Q: An arginine juts from a strand of the target, between two acidic side chains of the binder. Which proteins are these?

A: The target is a Bacillus Ger(x)C family spore germination C-terminal domain-containing protein, and its partner is a 93-residue minibinder. Every structure and binding effect here is computed, not measured.

Q: The target sequence is: MIEKPKITISPIMSSKPILFNIRVEVQAGINEKIKEISDKELITKTEDIIKLEILKSFEKGIEINADIYKLGESLYRQNPRKWKEEVKTDSFYLNEHSIKNLKVKVNLVNSGKLKNQDGS

The starting binder, our current lead, is: SRKKYLINYLEKTYPQNKKRVKSFVKKNNLDEEDEEMLEIQLDIIKEFVEDFVDDDDDDDDDDDEDELWEMITEQMENLRYLMEEILKRKRRR

In silico complex, binder last:
Amino acid sequence: MIEKPKITISPIMSSKPILFNIRVEVQAGINEKIKEISDKELITKTEDIIKLEILKSFEKGIEINADIYKLGESLYRQNPRKWKEEVKTDSFYLNEHSIKNLKVKVNLVNSGKLKNQDGS
Amino acid sequence: SRKKYLINYLEKTYPQNKKRVKSFVKKNNLDEEDEEMLEIQLDIIKEFVEDFVDDDDDDDDDDDEDELWEMITEQMENLRYLMEEILKRKRRR
Repeated sequence: MIEKPKITISPIMSSKPILFNIRVEVQAGINEKIKEISDKELITKTEDIIKLEILKSFEKGIEINADIYKLGESLYRQNPRKWKEEVKTDSFYLNEHSIKNLKVKVNLVNSGKLKNQDGS
Repeated sequence: SRKKYLINYLEKTYPQNKKRVKSFVKKNNLDEEDEEMLEIQLDIIKEFVEDFVDDDDDDDDDDDEDELWEMITEQMENLRYLMEEILKRKRRR
């Protein structure tokens, strides 16, 4: 089970055009034992999968001229004056390079495993 | 090393920067918008540093370490940029 992700979007205020660093943190519960691989290996594979899905979805959004992760809104919330300047001068735009760095952090939580042991 | 520097950041530099921001807000009579902007930046820096310190326990020397280091330094530069932007605006008035 993957809980709702925590997403931190950080504009690089000095970049032109504005680029974004993104951090995604996910708490993933496992309801069953996964004995064939280590927790570290499971975490790494899950982080890679999520990172690729985020980048793929962002690129599809760009193709239809949609800011699906609301990077512009994040800039407005973090520096409203900079946002207004970028809009006024038609300088804000997104493309396939707008996400400069993407870090995905997956945390495995075993609380469901303990509940399964107790039964009902 | 980067990890040692960032552990020191969490223990010493981050609390100092929180105090510096509070003093900066009071000294310059900043409104809630400017104060929140600076505090959000501090929180983002701390979050990225915590990721670096936690993830680097496995002694891996891959590209992920370099990317996160770059993210951290860019966010530290953002804090300086924002404080300077505020000062320039206030001096013009």

The first step is I to Y at position 40, in binder helix 2, where the isoleucine rests against target Q78. Does it cost any predicted binding?

A: No, predicted binding holds about level. The tyrosine still meets Q78, though binder I44 loses touch with target T8. The ring seems tolerated in this design, but the lead is unchanged.

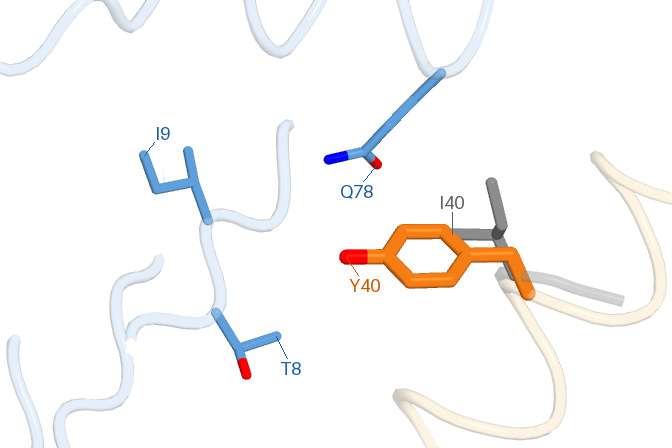
I to Y at position 40 near target T8, I9 and Q78, with the old side chain gray, the new one orange and target residues blue. Each close-up shows one of several predicted models, with close polar atoms joined by dashes; the text goes by what most predictions agree on, which may be fewer bonds.

Q: Binder I44, also in helix 2, lies against target T8 and S10. Does binding get worse or better with I to V at position 44?

A: Worse, the prediction says. Valine only grazes target S10 and Q78, and binder E47 loses its salt bridge to that strand arginine, target R23. Isoleucine's extra carbon probably helps it reach the strand.

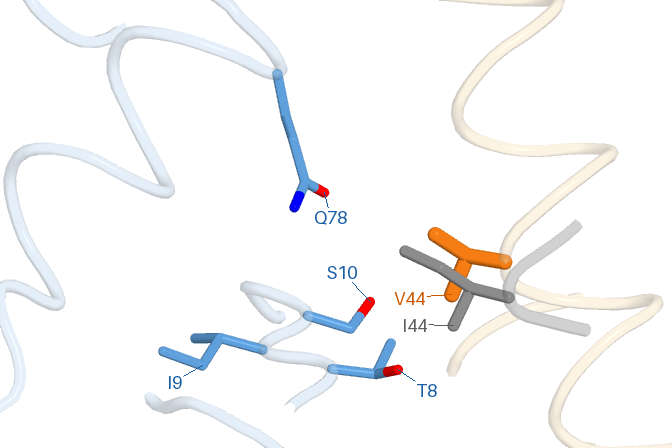
I to V at position 44, with target T8, S10 and Q78.

Q: Binder R89, in helix 3, leans on target R81 despite their like charges. How does R to Q at position 89 affect the thermodynamic favourability of binding?

A: It is predicted to go down. Glutamine still touches R81, but the salt bridges from binder E33 to R81 and binder E47 to R23 disappear. Removing the repulsion is apparently not enough, perhaps because a smaller side chain covers R81 less well.

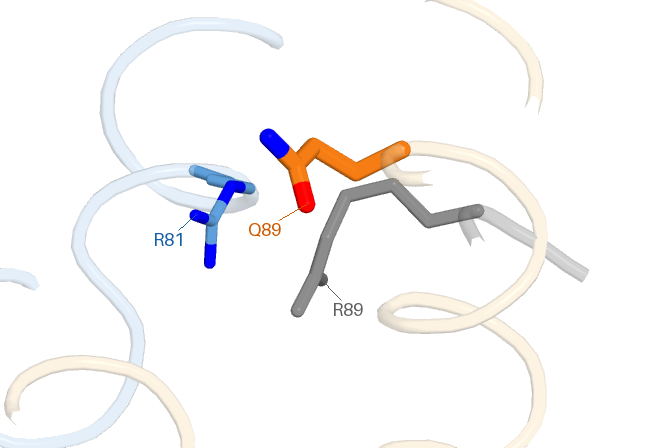
R to Q at position 89, beside target R81.

Q: Binder N78, in helix 3, hydrogen-bonds to the backbone of target P11 and M13 and nestles against M13. Is N to F at position 78 harmful or helpful?

A: Very harmful, as modelled. The variant has no reliable placement on the target. Phenylalanine cannot replace the amide's hydrogen bonds and is probably too bulky so near the backbone.

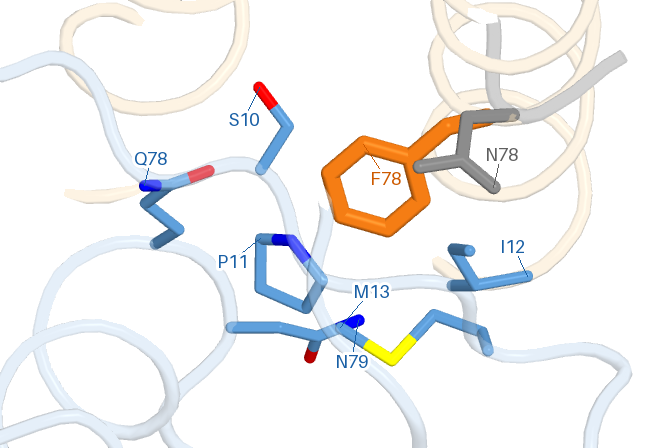
N to F at position 78, with target P11, I12 and M13.

Q: D55, in a binder loop, forms salt bridges with target K103 and K105. Which direction does binding move with D to A at position 55?

A: It stays roughly flat in the prediction. Alanine makes no lasting contact, so those bridges may be worth little, as is common on exposed, flexible loops. The substitution is not kept.

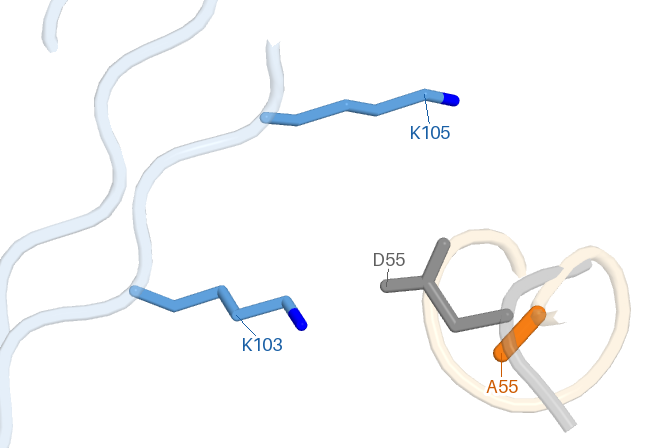
D to A at position 55, with target K103 and K105.

Q: Back to binder R89, lying against target R81. Could R to T at position 89 cost the binder some grip?

A: Yes, the predicted grip loosens. Threonine hardly reaches R81, and the same E33 and E47 salt bridges vanish as with glutamine. Again, a shorter side chain seems a poor cover for R81.

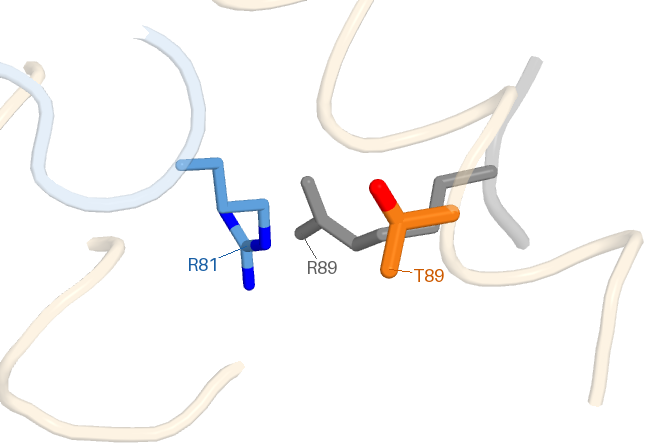
R to T at position 89, beside target R81.

Q: Binder Q75, in helix 3, touches and hydrogen-bonds to target S10. Does Q to Y at position 75 cost us anything?

A: Yes, the model loses binding. Tyrosine keeps the contact without the hydrogen bond, and binder I44 and E47 give up contacts with target T8. Some contacts form elsewhere, but the ring probably disturbs the fit along this strand.

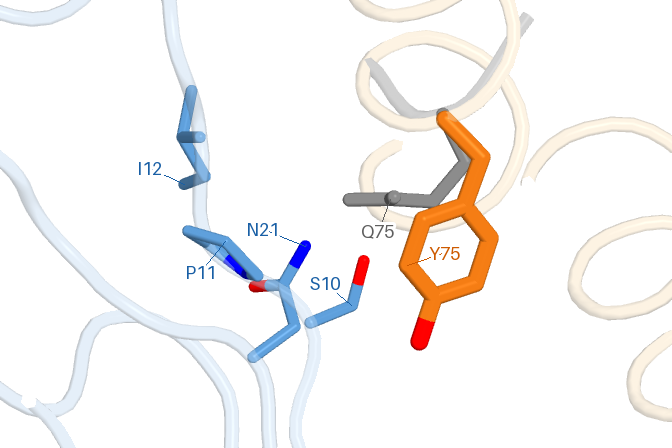
Q to Y at position 75, with target S10, P11, I12 and N21.

Q: Binder E67, in helix 3, pairs with target K51 and rests on N101. Is binding worse or better with E to Y at position 67?

A: Most likely worse, by the prediction. Tyrosine hydrogen-bonds to the backbone of target I22 and lies across R23, N101 and K103. The binder repositions, however, and its E47 loses bonds to T8 and R23. The new contacts apparently do not repay these losses and the missing K51 bridge.

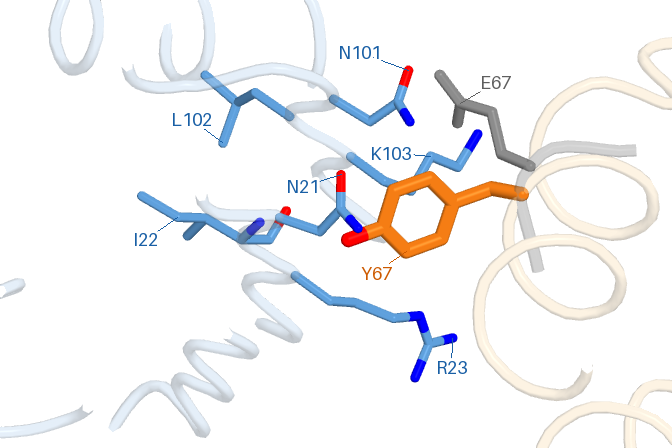
E to Y at position 67, with the binders overlaid near target I22, R23, N101 and K103.

Q: Binder D34, in helix 2, forms a salt bridge with target R81. What does D to E at position 34 do to the favourability of binding?

A: Computed favourability goes up, and this becomes the current lead. Oddly, E34 has no persistent target contact in this model. Binder Q41 gains a hydrogen bond to target Q78, and binder L82 meets target M13. Glutamate suits helices better than aspartate, so the benefit may be indirect.

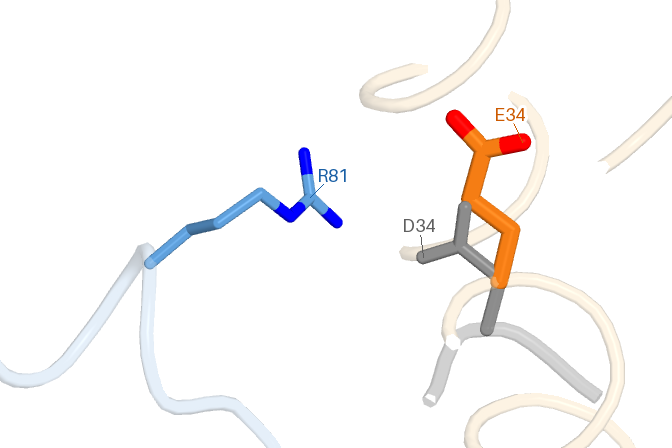
D to E at position 34, near target R81.

Q: In this lead, binder E67 still pairs with target K51. Is E to F at position 67 harmful or helpful?

A: Harmful, in the prediction. The ring spreads over target I22, R23, N101, L102 and K103, but the binder moves, losing its Q41 hydrogen bond and the I44 contact with T8. As with tyrosine, an aromatic seems to draw it out of a better arrangement.

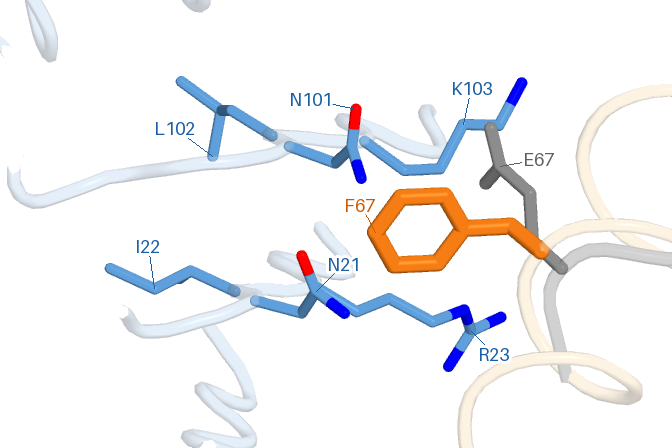
E to F at position 67, with the binders overlaid near target I22, R23, N101, L102 and K103.

Q: Binder Q41, in helix 2, has that hydrogen bond to target Q78. Which way does binding move with Q to G at position 41?

A: Steeply downward, as computed. Glycine has no side chain to reach Q78, and binder Y81 and L82 lose contacts around target M13, S14 and K82. Glycine also destabilises helices, so the lost bond may be only part of the cause.

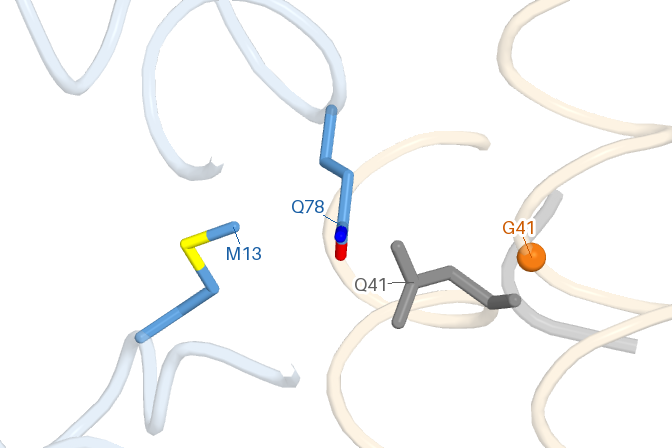
Q to G at position 41, with target M13 and Q78.

Q: Binder E85, in helix 3, has no stable target partner in the current lead. Could E to D at position 85 weaken the grip?

A: Yes, the modelled grip weakens. Aspartate finds no partner either, so direct contacts do not explain it. Nearby, binder Y81 leaves target S14 and binder L82 leaves M13, possibly because aspartate is poorer in a helix.

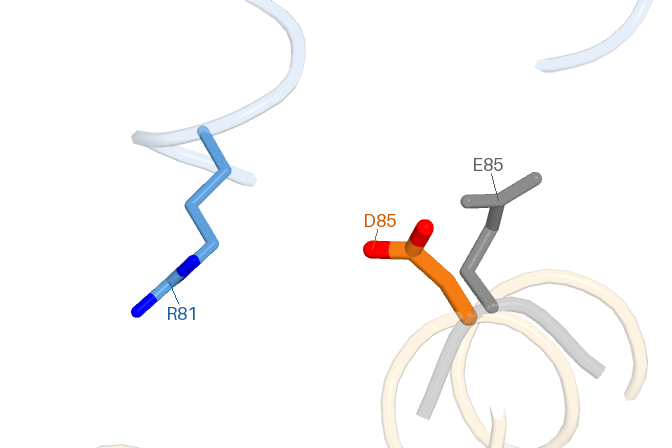
E to D at position 85, near target R81.

Q: Binder D51, in helix 2, lies against target R23 and forms salt bridges with it and K105. Does D to F at position 51 cost any binding?

A: Yes, a great deal of predicted binding is lost. Phenylalanine touches target R23, K103 and K105 but cannot offset their charge, and the binder's Q41 hydrogen bond also goes. This basic patch seems to want an acid.

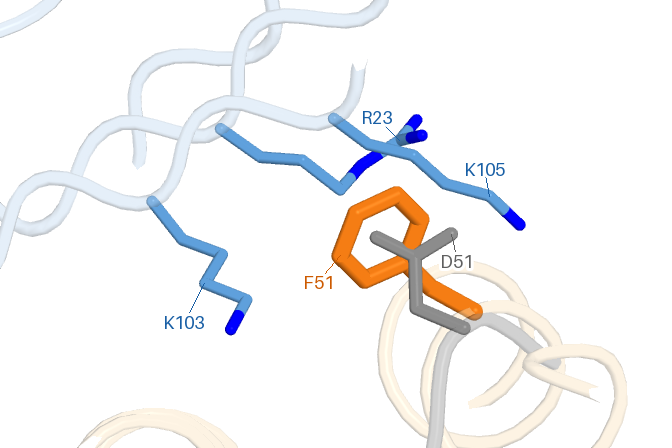
D to F at position 51, with target R23, K103 and K105.

Q: Take the same binder aspartate, bridging target R23 and K105. Is binding worse or better with D to K at position 51?

A: Far worse, most likely, as the prediction finds no trustworthy bound arrangement. Lysine would presumably turn attraction into repulsion, which fits the same need for negative charge.

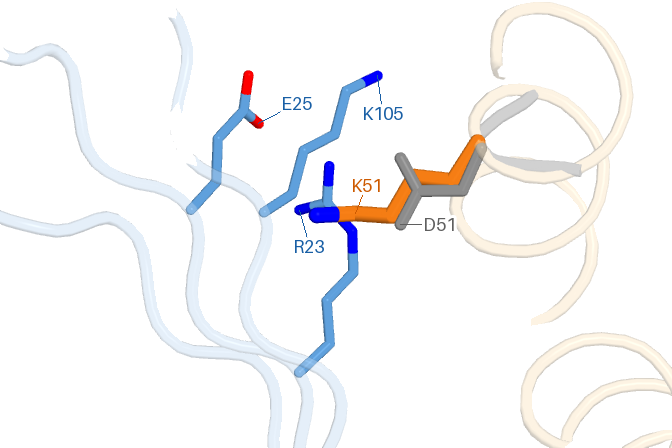
D to K at position 51, overlaid on the lead's pose near target R23, E25 and K105.

Q: Binder R89 still sits against the like-charged target R81. How is the favourability of binding affected by R to Y at position 89?

A: It rises in the prediction, and this variant, which retains E34, becomes the current lead. Tyrosine lies against R81 and binder M37 gains contact with target P80, although salt bridges to target K6 and K40 drop away. Unlike glutamine or threonine, tried on the starting design, tyrosine removes the charge while staying large. Its ring plausibly makes a good face for an arginine.

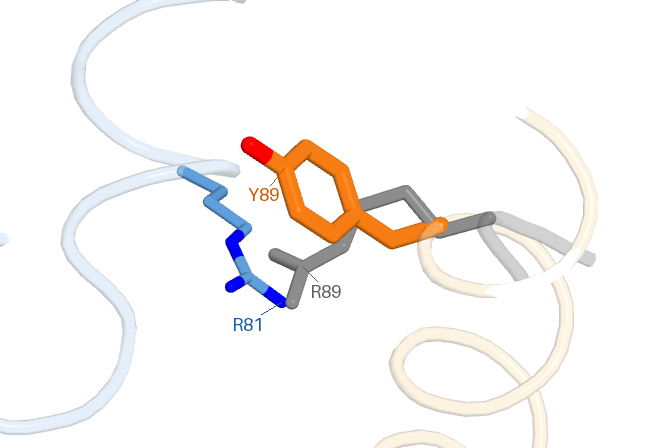
R to Y at position 89, beside target R81.

Q: Here binder E67 pairs with target K51 and touches N101. Is E to F at position 67 harmful or helpful in this lead?

A: Severely harmful, as predicted. The ring covers the same target patch as before, the binder again slides, and its I44 and E47 both leave T8. Aromatics here consistently seem to trade the established fit for local packing.

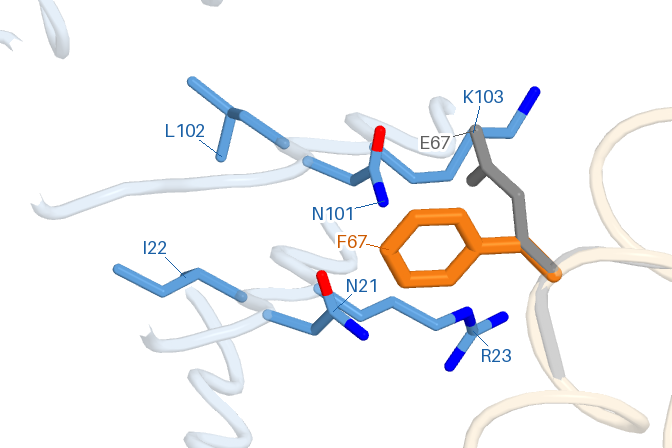
E to F at position 67, with the binders overlaid near target N21, I22, R23, N101 and K103.

Q: Binder I40 still rests against target Q78. Which direction does binding move with I to Y at position 40 now?

A: Sharply downward, the model says. Tyrosine keeps Q78, while binder M37 leaves target P80 and binder E47 no longer lies against T8. Those changes hardly explain so large a drop. The same substitution is neutral in the starting design, so tolerance appears to depend on the surrounding sequence.

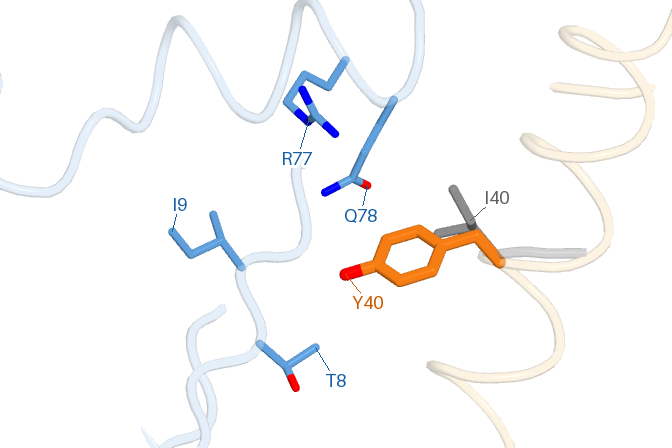
I to Y at position 40, with target T8, R77 and Q78.

Q: D61, in the binder's acidic loop, makes no regular target contact. Could D to N at position 61 cost some grip?

A: No, the predicted grip stays about as before. Asparagine makes no regular contact either, so this charge probably matters little. The lead stands.

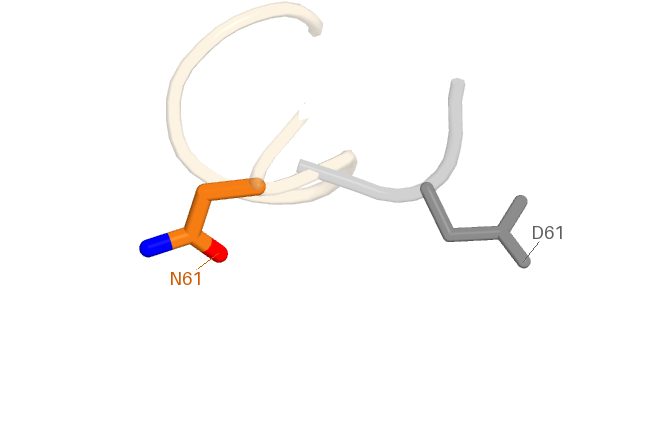
D to N at position 61, with the binders overlaid and no target residue close enough to draw.

Q: Which design is best overall?

A: The one carrying D to E at position 34 and R to Y at position 89. It is predicted to bind far better than the start, with a confidently modelled interface in which E34 does bridge to target R81.

Its sequence is: SRKKYLINYLEKTYPQNKKRVKSFVKKNNLDEEEEEMLEIQLDIIKEFVEDFVDDDDDDDDDDDEDELWEMITEQMENLRYLMEEILKYKRRR

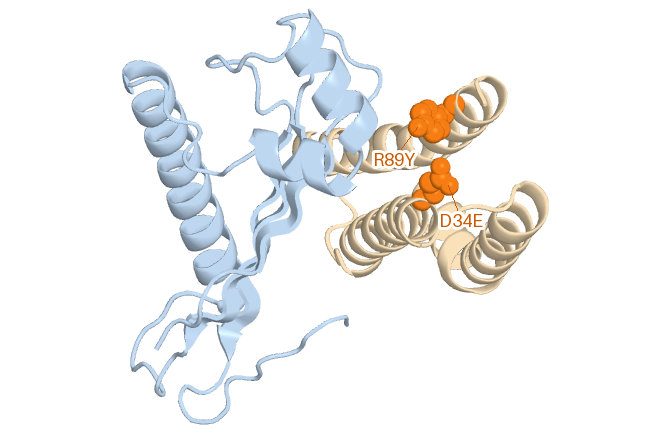
The whole final complex, target pale blue and binder pale orange, with the side chains that differ from the start as orange spheres.

Q: What does this target want from a binder?

A: The predictions favor acids facing its basic residues: binder D51 at target R23 and K105, and binder E67 at K51. Binder E47, E70 and E74 form similar pairs, though none is varied here. They favor amides where the target offers hydrogen bonds: binder N78 at the P11 and M13 backbone, Q75 at S10 and Q41 at Q78. Isoleucine suits binder positions 40 and 44, against target Q78 and T8. Around target R81, the preference is for tyrosine at binder position 89 and glutamate over aspartate at 34 and 85.

They disfavor aromatics at binder positions 51, 67, 75 and 78, and at 40 in the final design, even when the ring adds contacts. Also avoid lysine at 51, glycine at 41, valine at 44 and smaller polar residues at 89. The loop charges at 55 and 61 each appear dispensable.